The target is a bacterial phage tail collar domain-containing protein, possibly a single domain of it, with this sequence: MDPFIGQIQPFGFNFAPRGWAKCDGQLIAISSNSALFSLLGTTFGGDGRTSFGLPDLRGRSIVHIGHGPGLSSINWGERGGTEQLYVTPANMPSHSHALVNGVANVDVYTTNNNNPTQESDNGTNTLGTSGSMPDIYRENPTTADKLGGVNISGATTATGGNIPIQSRNPFLGINVCIAEFGIFPSRS

The starting design is a 67-residue minibinder: GLEEIKEKFKGMSYEEIAEEGKKYLGGFEFAKMAVENAYRFLKKNEVKDLLVKVVVDVIEIYRKQNS

The site combines a helical stretch of the target, including I30, S31, S34, F37 and S38, with loops that supply I5, G41, G48, R49 and the segment from I183 to S186. It offers both hydrophobic surface and polar groups for hydrogen bonding, and the binder meets it mainly through helices 3 and 4. All structures and binding effects described here come from computation, and none is an experimental observation. Each mutant is made from, and compared with, the best design so far, called the working design.

The first mutant, F30Q, replaces a phenylalanine in binder helix 3 that rests against target P185. Predicted binding is reduced, and F30 stays. The mutant cannot be placed reliably on the target, so its contacts are unknown, but a flexible, polar glutamine is probably a poor substitute for an aromatic face against proline.

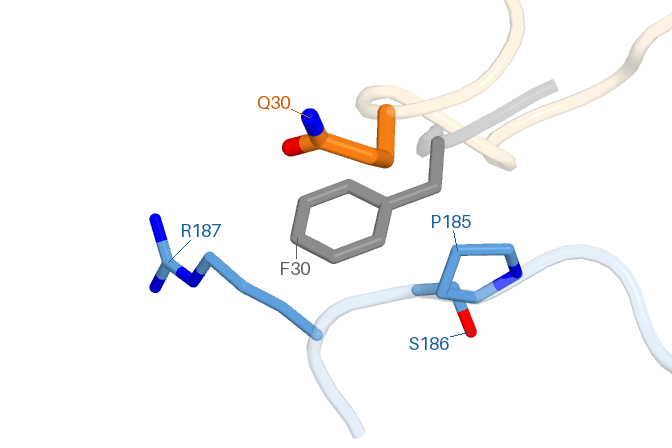
F30Q near target P185, S186 and R187, with the old side chain in gray, the new one in orange and target residues in blue. In every panel, a dashed line is a polar contact in that particular model; the text counts only contacts that most of the models share.

I61L alters a helix 4 residue that touches target I5 and F184. This mutant underperforms in silico and is set aside. Its bound arrangement is too uncertain to yield contacts. Because leucine matches isoleucine in size and hydrophobicity, the result suggests that side-chain shape matters here.

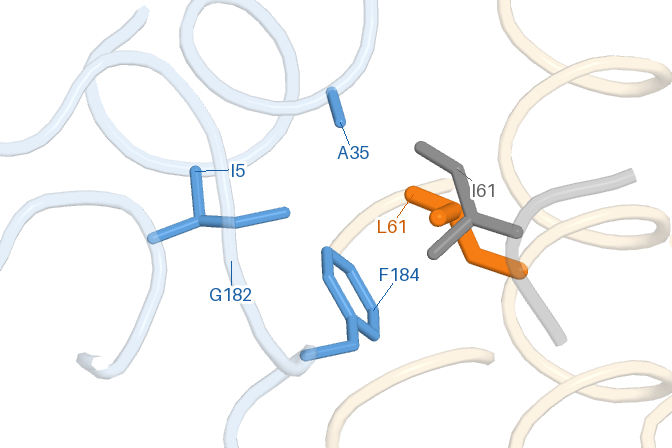
The I61L change beside target I5, A35 and F184.

D57G removes a helix 4 aspartate that lies against target S34 and hydrogen-bonds to it. The predicted effect is strongly negative, so D57 is retained. No dependable complex emerges. Glycine has neither the charge nor the side-chain hydrogen bonding of aspartate and tends to loosen helices, any of which could contribute.

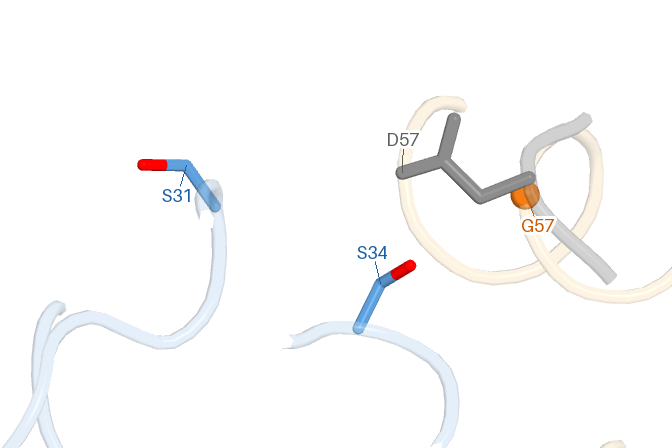
D57G, shown with target S31 and S34.

One turn earlier in that helix, V54 also contacts target S34, and V54F gives it an aromatic ring. Predicted binding is greatly reduced, and the valine remains. Again the binder has no well-defined placement. A plausible reading is that the space against the target's helical stretch is too small for phenylalanine.

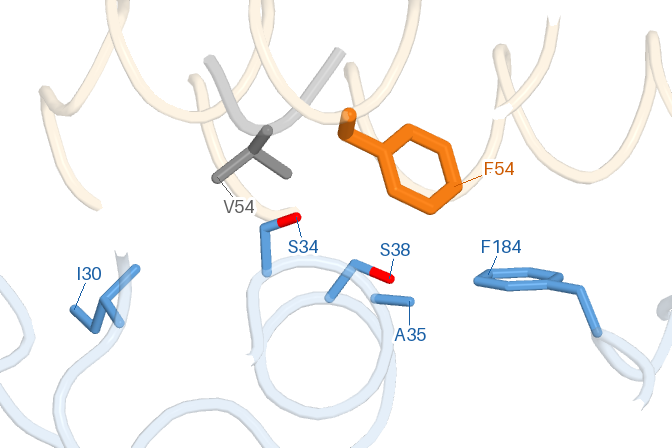
V54F amid target I30, S34, A35, S38 and F184.

A34L enlarges a helix 3 alanine that touches target S38. The mutant outperforms the starting design in silico and becomes the working design. Leucine keeps the S38 contact and reaches target L39 and F184. Nearby, binder F28 gains contact with target P185, and binder F30 with target I5 and L39. The larger side chain probably fills a hydrophobic gap that alanine leaves open.

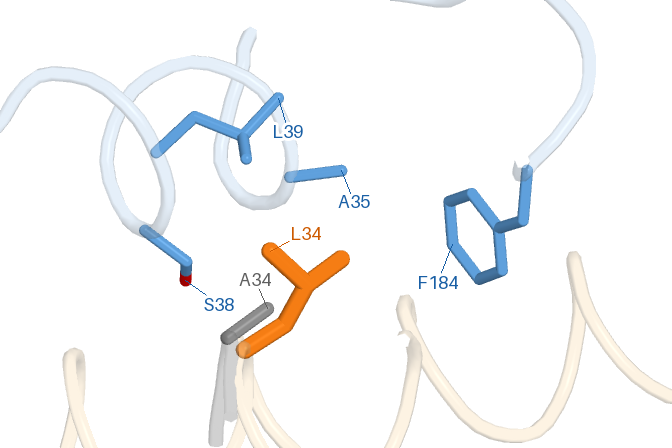
The A34L change facing target S38, L39 and F184.

F28N places asparagine in a binder loop, where phenylalanine now lies across target F184, P185 and S186. Predicted binding is improved, and the change is carried forward with A34L. N28 only grazes F184 and P185, so the contacts do not explain the gain. Asparagine may suit the loop's conformation or exposure to solvent better than a bulky ring does.

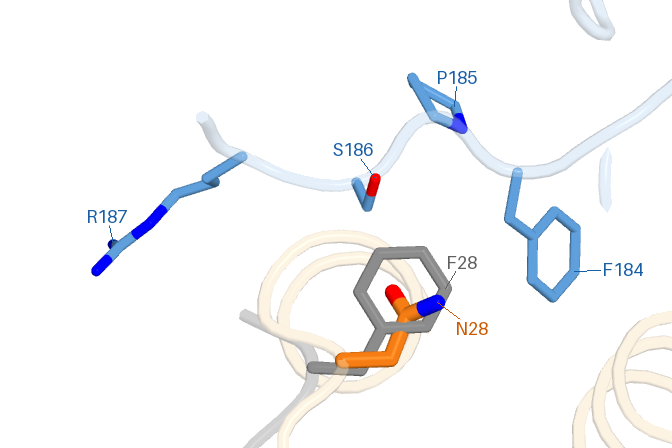
F28N alongside target F184, P185, S186 and R187.

In M33Y, tyrosine replaces a helix 3 methionine that just brushes target L39. Predicted binding is essentially unchanged, and the working design keeps M33. Tyrosine makes equally marginal contact with L39, which suggests a position at the rim of the interface.

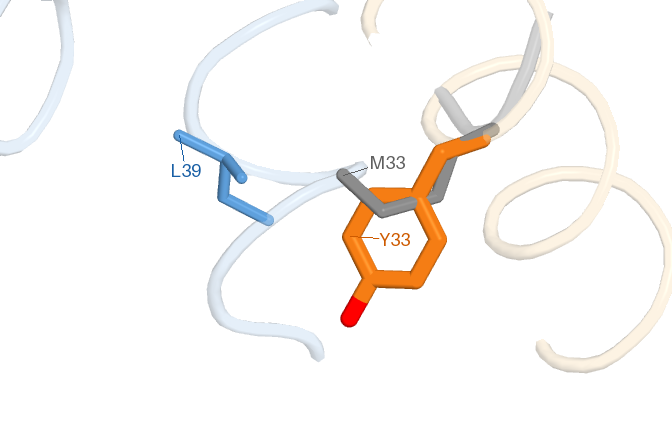
M33Y next to target L39.

V58M lengthens a helix 4 side chain that sits against target F184. The predicted effect is negative, and the change is dropped. Methionine retains F184 and also reaches target S38, but binder F30 loses its contact with target I5. The longer chain may crowd its neighbours, disturbing packing that matters more than the contact it adds.

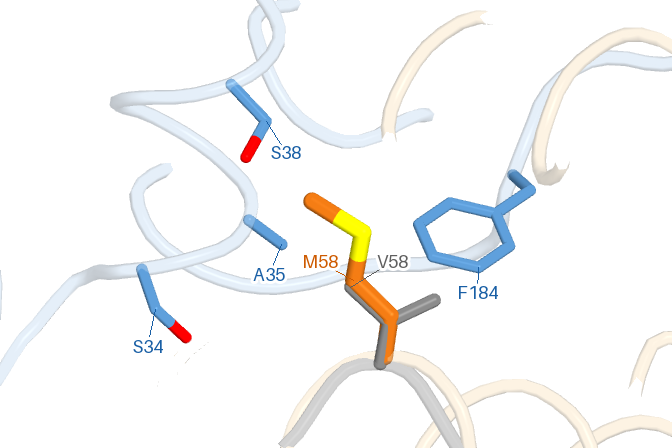
The V58M change among target S34, A35, S38 and F184.

D57N swaps the aspartate that contacts and hydrogen-bonds to target S34 for its neutral amide. This mutant underperforms by a wide margin in silico, leaving D57 in place. Asparagine still hydrogen-bonds to S34 but no longer fits closely against it, and binder K53 loses its hydrogen bond to the backbone of target S31. One inference, consistent with D57G as well, is that the negative charge helps orient K53, a helical turn away.

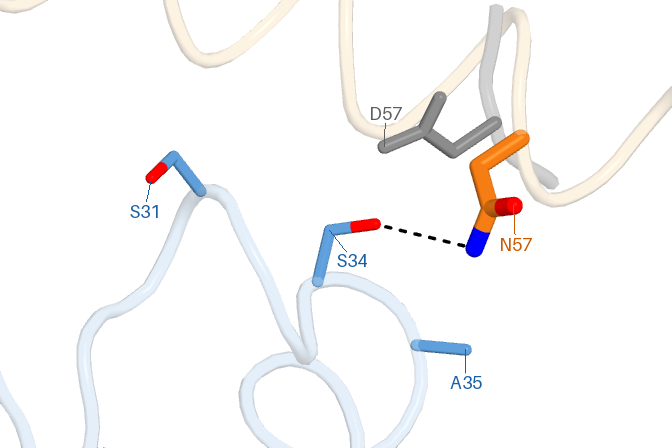
D57N with target S31, S34 and A35.

F41I exchanges a helix 3 ring that meets target F37 and G41 for a smaller, branched side chain. The predicted effect is positive, and F41I joins A34L and F28N in the working design. Isoleucine touches the same residues, so the contacts alone do not account for the difference. A compact hydrophobic group may simply fit this surface more easily.

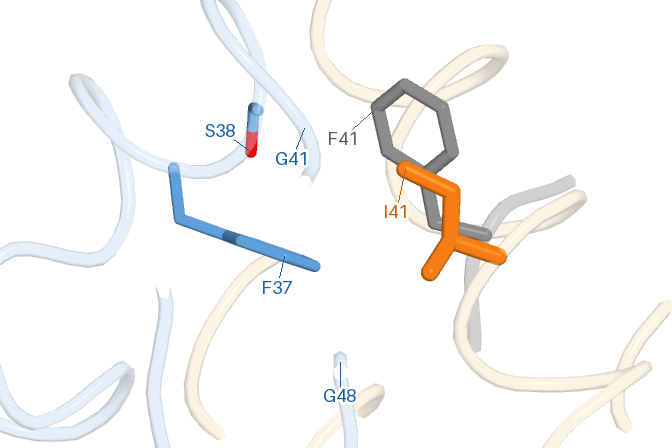
F41I beside target F37, S38, G41 and G48.

V47Q makes a binder loop residue polar where valine leans on target R49. Predicted binding stays about level, and the change is not adopted. Glutamine also lies against R49, while binder N45 adds contact with target G48. Either side chain can presumably rest along the arginine while remaining partly in solvent.

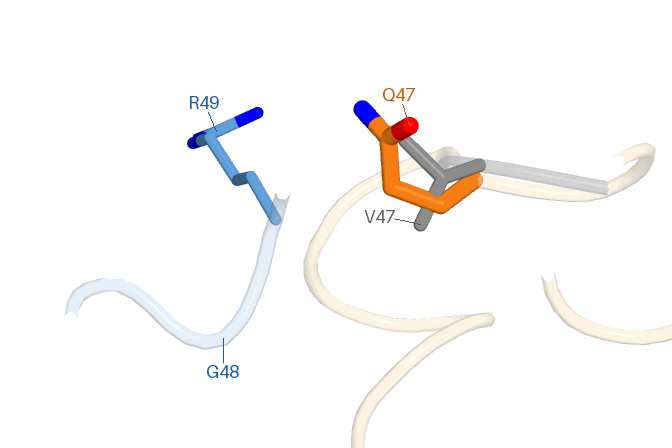
The V47Q change near target G48 and R49.

I61F introduces a ring in place of the isoleucine that, in the working design, contacts target F184. Predicted binding is sharply reduced, so I61 stays. Phenylalanine touches target A35 as well as F184, and binder N45 gains contact with target G48, but binder F30 parts from target I5, as it does in V58M. Together with I61L, this suggests a space suited to the shape of isoleucine, where added bulk disturbs nearby packing.

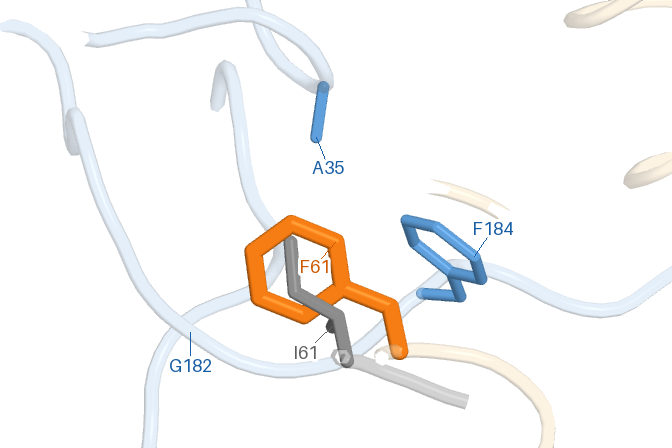
I61F, shown with target A35, G182 and F184.

N37S shortens a helix 3 residue that hydrogen-bonds to the backbone of target S38. The mutant underperforms heavily in silico and is discarded. Serine still bonds to that backbone. Elsewhere, binder N45 and I61 gain contacts with target G48 and I5 respectively, while binder F30 loses I5. These shifts do not clearly explain so large an effect, although the shorter side chain may keep its bond only by drawing the helix out of position.

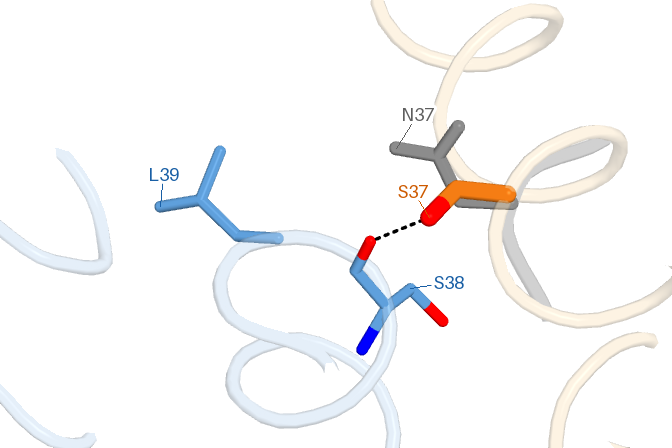
N37S opposite target S38 and L39.

F30L substitutes leucine for the binder phenylalanine that by now touches target I5, L39, F184 and P185. The predicted effect is large and negative, and F30 is kept. Leucine makes only glancing contact with P185, and binder N37 loses its hydrogen bond to target S38, although binder N45 gains contact with target G48. Since glutamine is also disfavored, this position appears to need the breadth of the ring and not hydrophobicity alone.

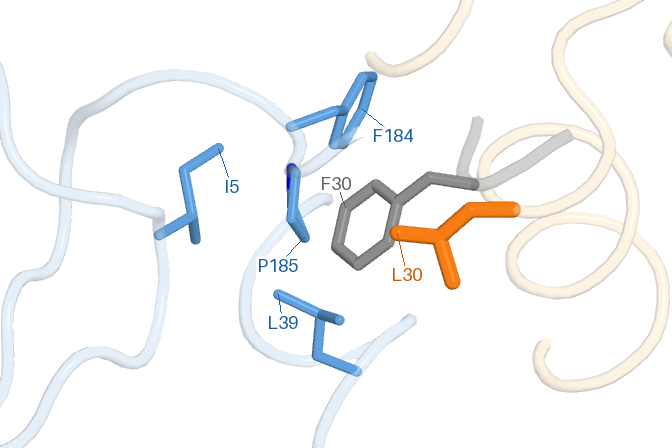
The F30L change amid target I5, L39, F184 and P185.

L42V trims a helix 3 leucine that rests on target F37. Predicted binding is reduced, and the working design retains L42. Valine scarcely reaches F37, and binder L50 trades its contact with target S31 for one with R49. The length of leucine is probably needed to span the gap to the ring.

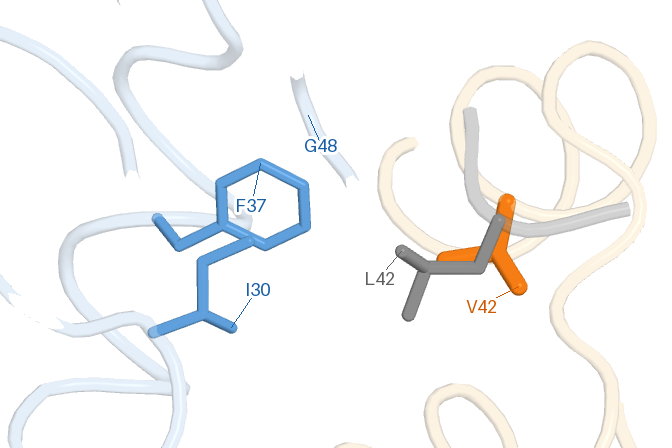
L42V near target I30, F37 and G48.

L50E puts a charge in helix 4, where leucine lies against target I30 and S31. In silico, the mutant falls far below the working design, and it is not carried forward. Glutamate only skims target I30, S31, R49 and T50. The likely cost is lost hydrophobic packing, which proximity to the positive R49 does not offset.

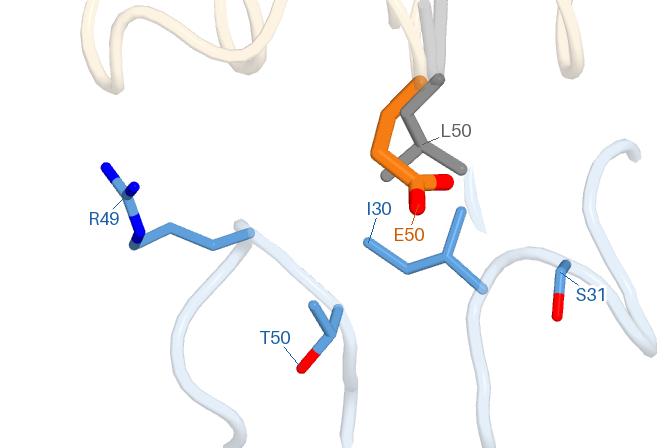
L50E with target I30, S31, R49 and T50.

The best design overall is F28N+A34L+F41I, which has a confidently modelled interface and greatly improved predicted binding relative to the start. Its sequence is: GLEEIKEKFKGMSYEEIAEEGKKYLGGNEFAKMLVENAYRILKKNEVKDLLVKVVVDVIEIYRKQNS

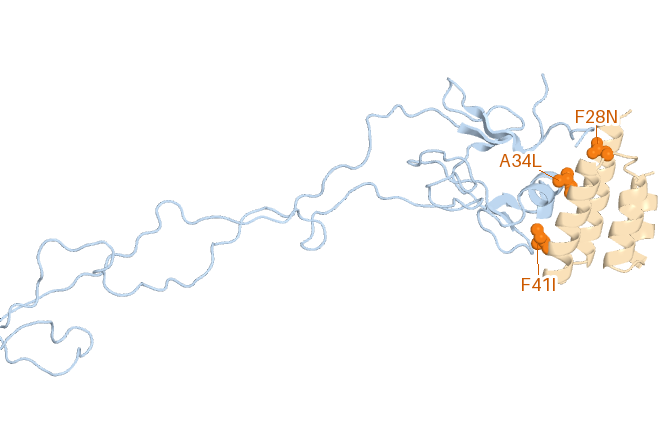
The whole final complex, with the target in pale blue, the binder in pale orange and the side chains changed by F28N+A34L+F41I as orange spheres.

The predictions favor a binder that covers the target's hydrophobic patch at I5, L39, F184 and P185 with closely fitted side chains: an aromatic ring at binder position 30, leucine at 34, valine at 58 and isoleucine at 61. Around target F37, they favor a compact isoleucine at binder position 41 and the reach of leucine at 42. Target I30 and S31 are best met by a hydrophobic residue such as binder L50, and target S34 by a small one such as binder V54.

Among the binder's polar residues, the predictions favor aspartate at 57, bonded to target S34, and asparagine at 37, bonded to the backbone of target S38, even over substitutes that keep those bonds. Binder N45, K53 and Q65 also hydrogen-bond to the target's backbone, although no mutant tests them directly. Binder positions 33 and 47 tolerate the alternatives tried, and loop position 28 does better with asparagine than with phenylalanine. The changes to avoid, on these predictions, are added bulk at binder positions 54, 58 and 61, altered branching at 61, smaller side chains at 30, 37 and 42, polar or charged replacements at 30 and 50, and loss of the carboxylate at 57.